Designing a minibinder for the reductase component of p-hydroxyphenylacetate 3-hydroxylase

The target is the reductase component of p-hydroxyphenylacetate 3-hydroxylase from Cardiobacteriaceae, possibly just one domain of it. The site is a patch of helices, strands and loops that mixes hydrophobic, polar and charged side chains.

Target sequence: MIDAHEFKAAMRLFASGITVLTWKGADTPVQGITVSAFSSLSLHPPLVLFCIDQDAYIYPELCEQKTLIINILAEGQTDLAYQFASGDRSQLEEHLSTANNAALPMLKNAQANLVVNIVNRLAQGDHDIFIAEIQESHIYPERGPLLYYNSRIFHKDAAH

Starting binder, a helical protein of 81 residues: MSFDERVREVNLRLIREGYELIEAGASEEEVKERLREIVLSQPPRIRNALKNAYVGVDDFLFGLALSYIEERGEEIVEEER

Predicted starting complex, target first:
């Protein structure tokens, strides 16, 4: 069985996008967390999954949500990626929209906003796998992606 | 000072101290250990808000934080002059 150093070294080689989960907080207009462990799962029905550390501060609150937004971040959104990783709630209101059928907070200017219903949750090791069904999507393919590779964030120039 | 203001203040300190270490030639491991120490020294609620990025086992969140410090650290340090 590999050790933690070897595991991290391998995972750094898998390039990914960056997502932020958002929902309406109990005492705030938005709560959320930055996630890279996101994947498509199924087409019929349209399922995705994401993985959350069971020790994350927001984990108990997230487990109570039936519906939330998955925001696929665009280039230029590094500040939002950091803020939702580090709990910095400053100046978020200007970045929010509720223009979706669930009236839930989503991040403006993302590459995509996915309104999802949580349909299953499975504990595995130190994380939970959340399985979610996409109900509504807003996609902006002209926006360049925010990418993560080898412990670094990259901005892909979309020439738009 | 409110909870959100305290978290923001600690975040700005982490960004400044991380950037200064990087500019002084510290390794990524040295930066990680210092920032971890700062977060672990915070009151429990503040510590919990920041632990995923700076204390947890999740290499992605620390890598994201480090990349952010490299991108924004100079701007933040210059604003304090």
């Amino acid at each position: 069985m590999i050790d933690a150093h070897e595991f991290k070294a391998a995972m750094r080689l898998f390039a990914s996008g960056i997502t932020v989960l958002t929902w309406k907080g109990a005492d705030t207009p938005v709560q959320g967390i930055t996630v890279s462990a996101f994947s498509s799962l199924s087409l019929h029905p349209p399922l995705v999954l994401f993985c959350i550390d069971q020790d994350a501060y927001i984990y108990p609150e997230l487990c109570e949500q039936k519906t939330l937004i998955i925001n696929i971040l665009a280039e230029g959104q590094t500040d939002l990626a950091y803020q939702f990783a580090s709990g910095d709630r400053s100046q978020l209101e200007e970045h929010l929209s509720t223009a979706n059928n669930a009236a839930l907070p989503m991040l403006k200017n993302a590459q995509a906003n996915l309104v999802v219903n949580i349909v299953n949750r499975l504990a595995q090791g130190d994380h939970d796998i959340f399985i979610a069904e996409i109900q509504e999507s807003h996609i902006y393919p002209e926006r360049g992606p925010l990418l993560y590779y080898n412990s670094r964030i990259f901005h892909k120039d979309a020439a738009h | 000072m409110s909870f959100d203001e305290r978290v923001r203040e600690v975040n700005l300190r982490l960004i400044r101290e991380g950037y200064e270490l990087i500019e002084a030639g510290a390794s990524e491991e040295e930066v990680k250990e210092r920032l971890r120490e700062i977060v672990l020294s915070q009151p429990p609620r503040i510590r919990n808000a920041l632990k995923n990025a700076y204390v947890g086992v999740d290499d992605f969140l620390f890598g994201l934080a480090l990349s952010y410090i490299e991108e924004r650290g100079e701007e933040i340090v210059e604003e304090e002059r």

All structures and binding outcomes here are computational predictions, not measurements. Each mutant is made from, and compared with, the best design so far, called the template.

1. What does R8N/G63H do in the binder's first and fourth helices? The mutant scores below the template. His63 packs against target Tyr148 and Ser151 and hydrogen-bonds to the tyrosine, where glycine only grazed them. However, Asn8 gives up arginine's packing on target Ser90, and binder Asn11 and Lys51 lose hydrogen bonds to the target's backbone. These losses may outweigh the gain, though neither replacement can be blamed alone.

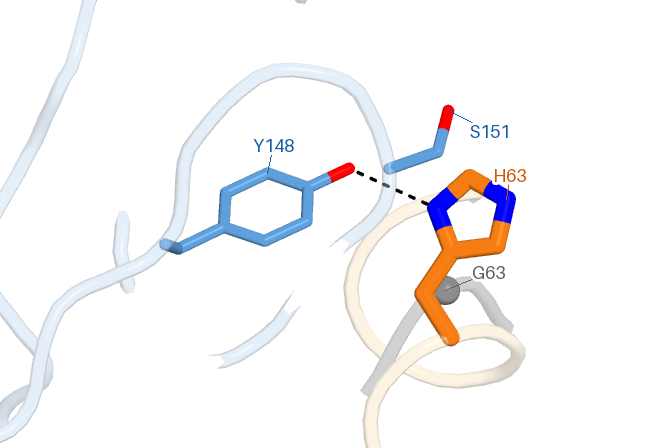
G63H beside target Tyr148 and Ser151, with the old side chain in gray, the new one in orange and target residues in blue. In every panel, a dashed line is a polar contact in that particular model; the text follows the consensus of the predictions, so the two can differ.

2. How does A65R/Y68K fare in the fourth helix? It is strongly disfavored by the calculation, which finds no reliable binding arrangement. In the template, binder Ala65 and Tyr68 both lie against target Tyr82, and Tyr68 also covers target Thr78 and hydrogen-bonds to Asp79. Two long, positive side chains may be poor substitutes for that close fit.

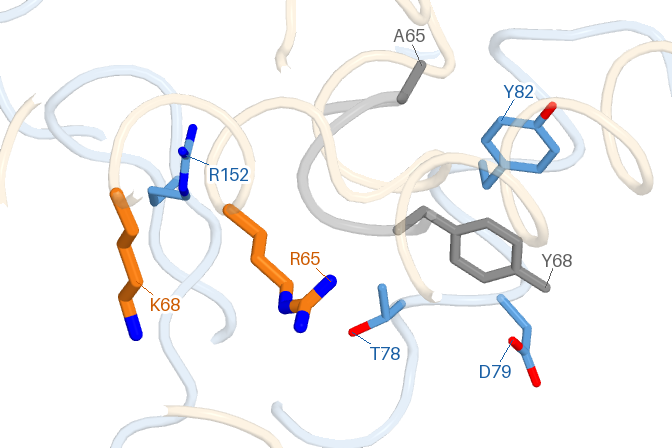
A65R/Y68K laid onto the earlier design's pose, with target Thr78, Asp79, Tyr82 and Arg152.

3. What follows from V57D/S67Q, in the loop before the fourth helix and in the helix itself? The modelled interface deteriorates, and the binder shifts. Its Ser67 had hydrogen-bonded to the backbone of target Ile153; the longer Gln67 packs on Ile153 and Thr78 without that bond. Binder Asp57 finds a hydrogen bond to target Tyr148, which apparently does not compensate.

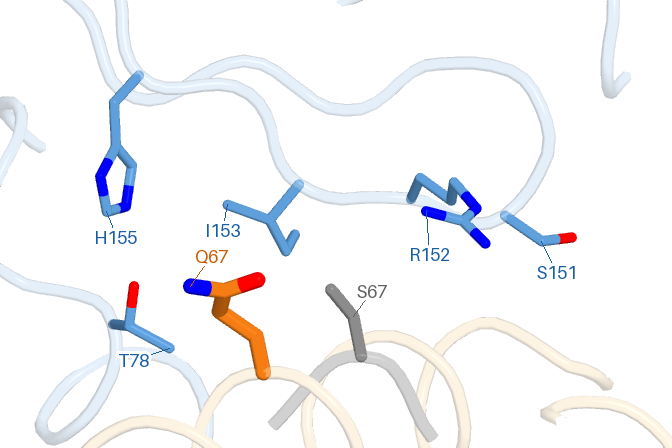
S67Q with target Thr78, Ser151, Arg152, Ile153 and His155.

4. What about G63S alone, in the fourth helix? It scores level with the template. The small serine rests against target Tyr148 and Ser151, and binder Asn52 gains a hydrogen bond to the backbone of target Tyr57. There seems to be room for a side chain here, but little reward for this one.

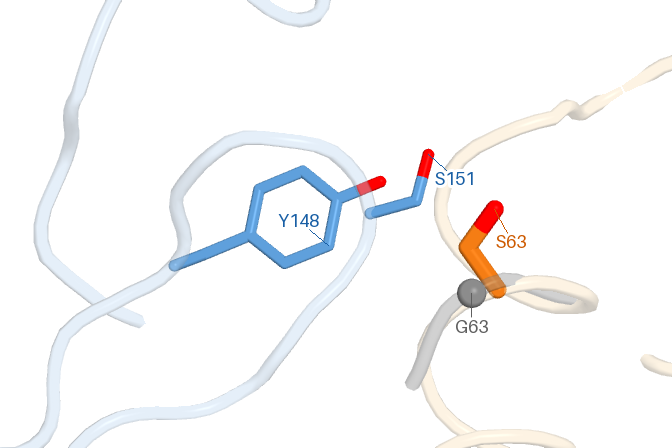
G63S next to target Tyr148 and Ser151.

5. How does Y68L affect the same helix? It is expected to reduce affinity. Leucine still packs on target Thr78, Asp79 and Tyr82, but has no hydroxyl to bond with Asp79, and binder Lys51 and Asn52 lose contacts farther away. Tyrosine's broad ring and polar tip probably suit this partly polar surface better.

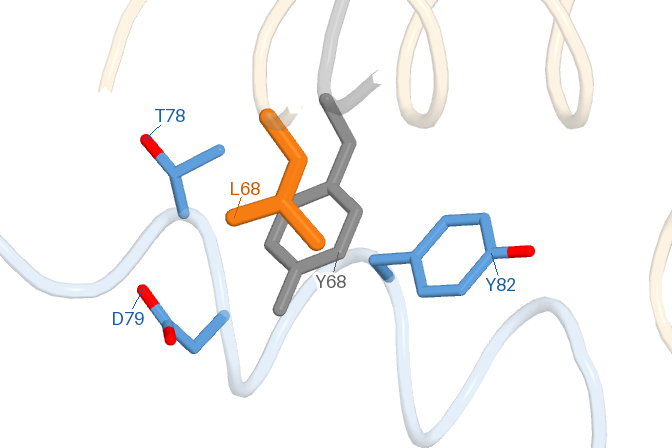
Y68L with target Thr78, Asp79 and Tyr82.

6. What happens with Y54I in the third helix? The calculation disfavors it. Binder Tyr54 both packs against and hydrogen-bonds to target Tyr82, whereas Ile54 lies against target Val35, Cys51 and Ile52. This more hydrophobic pairing seems not to make up for the lost one between the tyrosines.

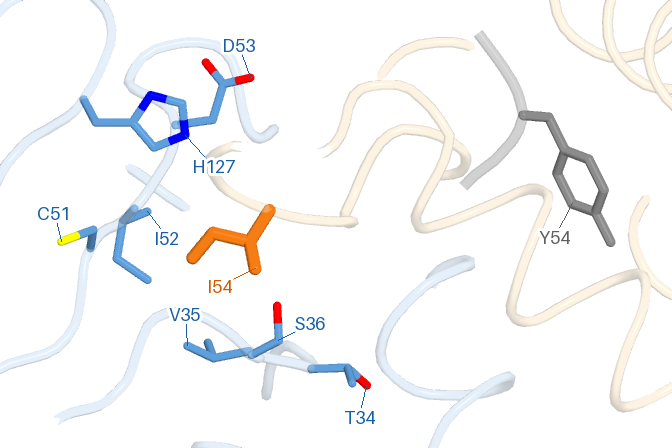
Y54I, with the old binder laid onto the new pose, near target Thr34, Val35, Ser36, Cys51, Ile52, Asp53 and His127.

7. What is the effect of N11F/R45Y, in the first and third helices? The mutant scores far below the template, with no dependable pose. Binder Asn11 had hydrogen-bonded to target Tyr82 and Ser86, which a phenylalanine side chain cannot do. Binder Arg45 had no lasting target contact, so position 11 is the likelier cause.

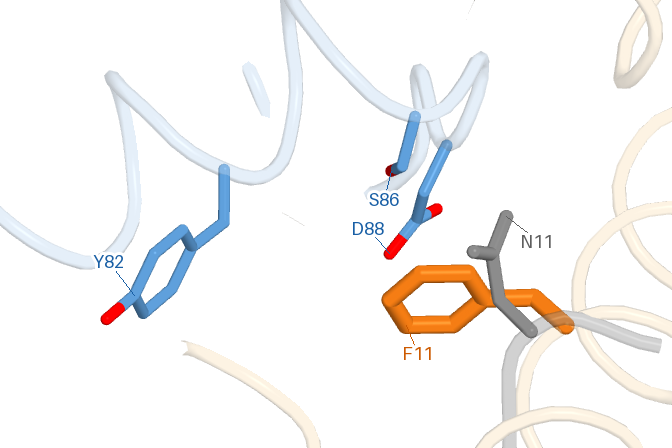
N11F with target Tyr82, Ser86 and Asp88.

8. And N11Y on its own? It is expected to reduce affinity sharply, and the binder cannot be placed with confidence. One replacement at position 11 is thus enough to undo the modelled complex. Tyrosine can form hydrogen bonds, but its ring is probably too bulky to reproduce those the compact amide makes with target Tyr82 and Ser86.

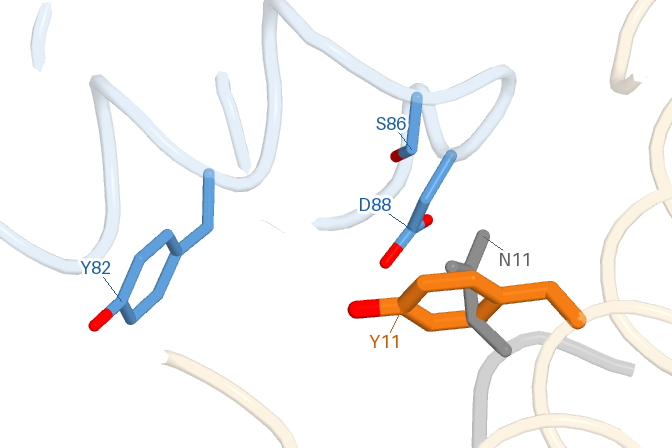
N11Y with target Tyr82, Ser86 and Asp88.

9. Where does A49L/A53G, in the third helix, leave the design? The modelled interface deteriorates. Binder Leu49 packs on target Tyr57 and Gly87, which alanine only brushed, but the pose moves and binder Tyr54 loses its hydrogen bond to target Tyr82. Leucine's length or glycine's tendency to loosen a helix could be responsible.

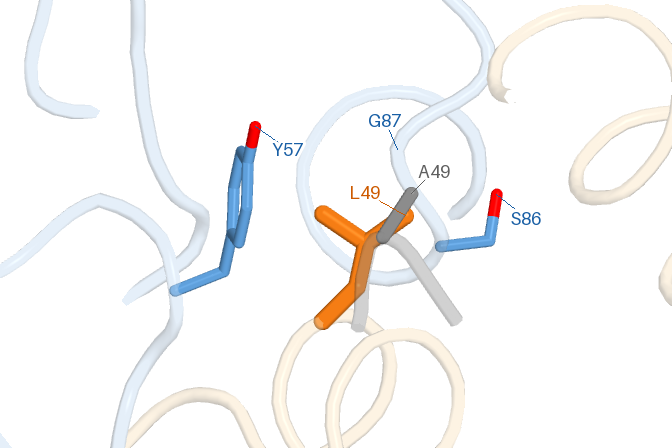
A49L with target Tyr57, Ser86 and Gly87.

10. What comes of N48E/V57D, in the third helix and the following loop? Predicted affinity is essentially unchanged. Binder Glu48 settles against target Tyr57, and binder Asp57 makes a salt bridge and a backbone hydrogen bond with target Lys8. Lost contacts from binder Asn11 and Leu50 to target Ser86 may cancel these gains.

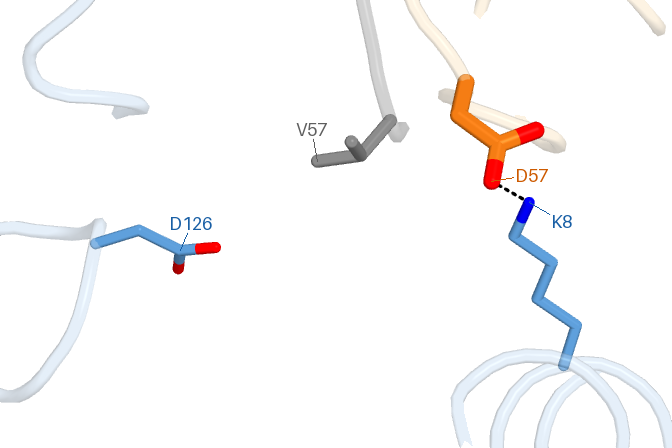
V57D with target Lys8 and Asp126.

11. How does A49V alone perform in the third helix? It scores above the template and takes its place. Valine turns alanine's glancing touch into packing on target Tyr57 and Gly87. Leucine reached the same partners in mutant 9, but here the other contacts hold, suggesting that a modest hydrophobic extension fills the gap comfortably.

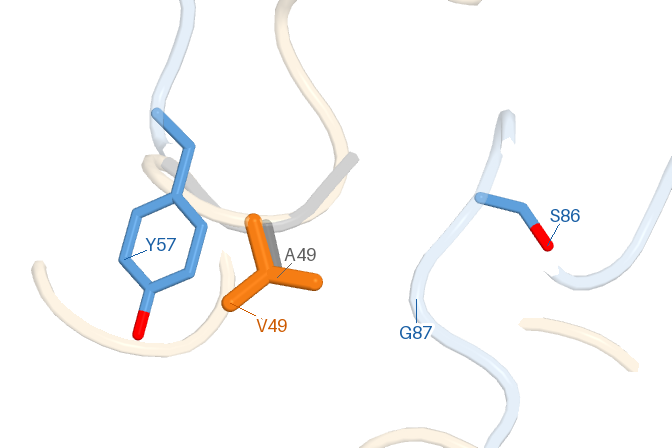
A49V with target Tyr57, Ser86 and Gly87.

12. What does D4Y/A65R, in the first and fourth helices, do to this new template? The pair is disfavored by the calculation. Binder Tyr4 gains packing on target Thr28 and Arg89, and binder Arg65 hydrogen-bonds to target Tyr82. Yet binder Tyr54 loses its own bond to Tyr82, and binder Asp59 its salt bridge to target Arg12. Arginine may crowd the area around Tyr82, though it is never tested alone.

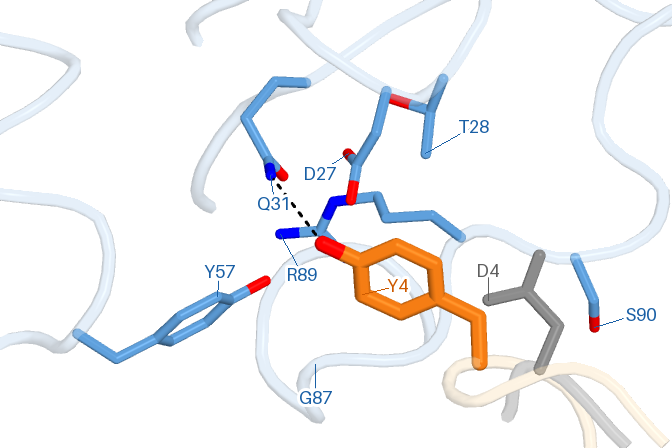
D4Y with target Asp27, Thr28, Gln31, Tyr57, Gly87, Arg89 and Ser90.

13. Does R45E, in the third helix, make a difference? The mutant scores about the same as the template. Neither arginine nor glutamate keeps a steady hold on the target, which probably explains why reversing the charge matters so little.

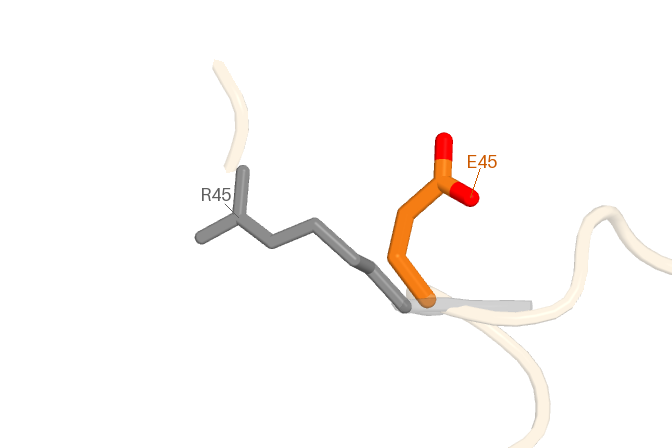
R45E, with no target residue close enough to be drawn.

14. What about G56N, in the loop before the fourth helix? The calculation shows no real preference. Binder Asn56 adds a hydrogen bond to target Asp55, while binder Glu28 loses a salt bridge to target Arg12. The trade appears even, and the template stays.

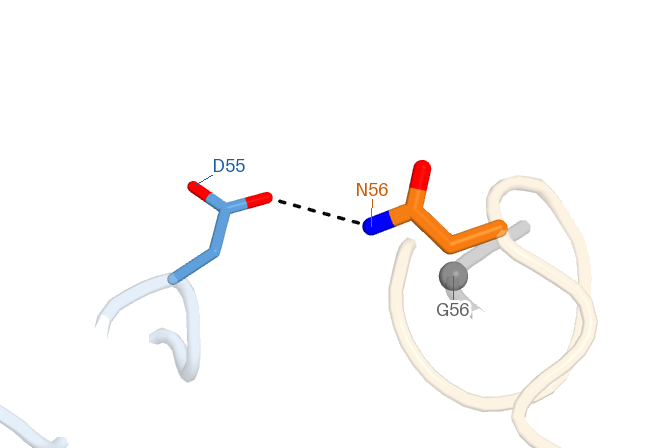
G56N beside target Asp55.

15. How does N52D/L64V fare in the third and fourth helices? The modelled interface improves, and this mutant becomes the template. Binder Asp52 keeps asparagine's contacts with target Ala56 and the Tyr57 backbone. The shorter Val64 stays on target Ala81 and Ile153 but trades Thr34 for Tyr82. Binder Glu28, Leu66 and Glu70 gain contacts with target Arg152, although binder Tyr68 loses its bond to target Asp79. The fourth helix may sit better, but the credit cannot be divided between the replacements.

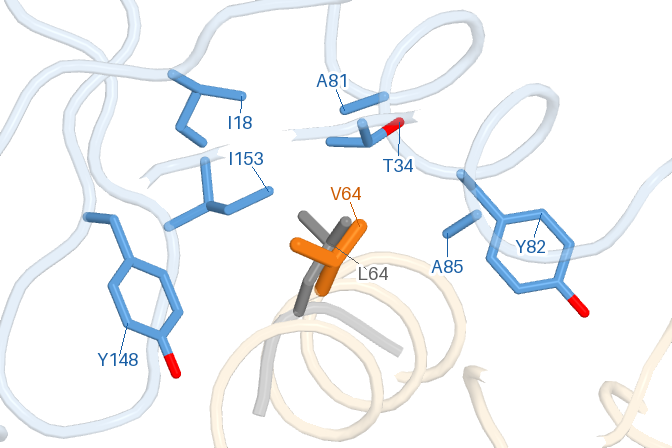
L64V with target Ile18, Thr34, Ala81, Tyr82, Ala85, Tyr148 and Ile153.

16. What happens with R8H/V57D, in the first helix and the loop before the fourth? The pair is expected to enhance affinity, and both replacements are carried forward. Binder His8 packs on and hydrogen-bonds to target Asp88 and Ser90, which arginine only skimmed in the template. Binder Asp57 keeps valine's backbone bond to target Lys8 and adds a salt bridge. Both changes plausibly help, but V57D brought no net gain with its earlier partners, and neither is tested alone.

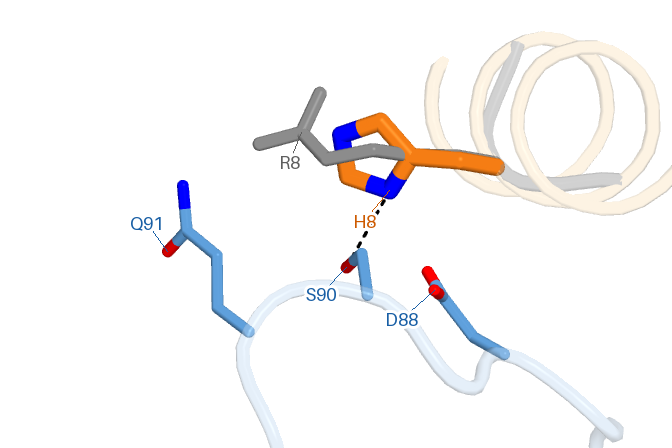
R8H with target Asp88, Ser90 and Gln91.

17. What is the result of Y54P in the third helix? The modelled interface deteriorates severely. Proline hardly reaches target Tyr82, so both the packing and the hydrogen bond are lost. Lacking a backbone NH, it may also distort the helix.

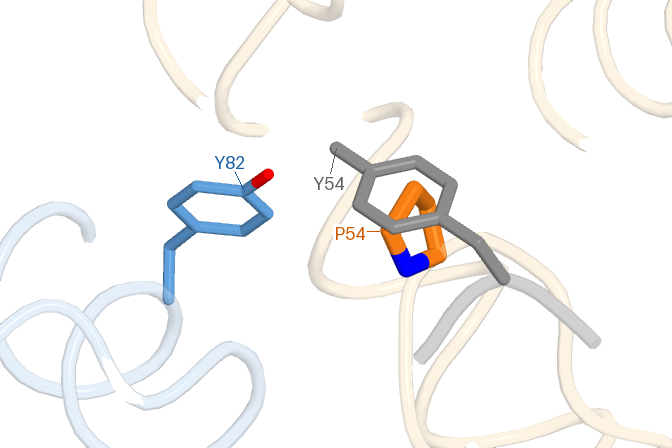
Y54P near target Tyr82.

18. How does D52A/Y54K turn out in that helix? It scores far below the template, and the binder moves. Its Ala52 leaves target Ala56 and Tyr57 for Ala85, its Lys54 leaves target Tyr82 for Ser36 and Tyr148, and its His8 loses much of its grip. Position 54 cannot be singled out here, but every mutant lacking that tyrosine has fared worse.

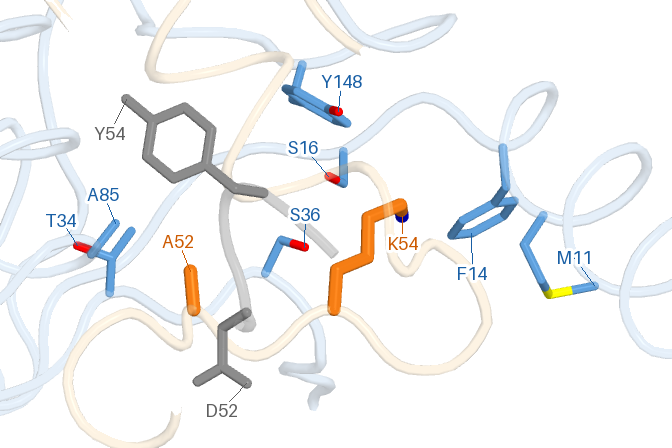
D52A/Y54K, with the old binder laid onto the new pose, near target Met11, Phe14, Ser16, Thr34, Ser36, Ala85 and Tyr148.

The best design is mutant 16, which carries R8H/A49V/N52D/V57D/L64V. It scores far above the starting binder, and its interface is predicted with confidence.

Final sequence: MSFDERVHEVNLRLIREGYELIEAGASEEEVKERLREIVLSQPPRIRNVLKDAYVGDDDFLFGVALSYIEERGEEIVEEER

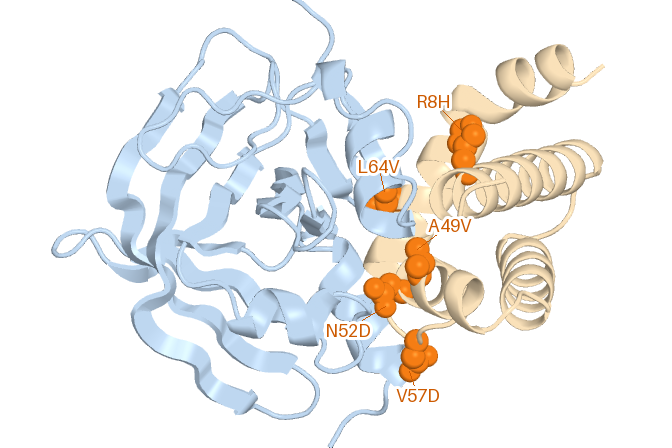
The final complex, with the target in pale blue, the binder in pale orange and side chains that differ from the start as orange spheres.

What does this target want from a binder? The predictions favor surrounding target Tyr82 with a compact amide at binder position 11 and tyrosines at 54 and 68. Binder Phe60, never varied, packs against target Ile18, Thr34, Val35, Ser36 and Tyr148, while a valine at binder position 49 suits target Tyr57 and Gly87.

Also favored, though only as pairs, are binder Asp52 by the target Tyr57 backbone with Val64 on target Ala81 and Ile153, and binder His8 at target Asp88 and Ser90 with Asp57 at target Lys8. The best model further matches target Arg12 with binder Asp59, and target Arg152 with binder Glu28 and Glu70.

The calculations argue against aromatic rings at binder position 11 and against giving up either Tyr54 or Tyr68. On weaker evidence from paired replacements, they also discourage longer side chains in place of binder Ala65 and Ser67. Throughout, a new contact is most promising when it leaves the existing ones around target Tyr82 and Ser86 intact.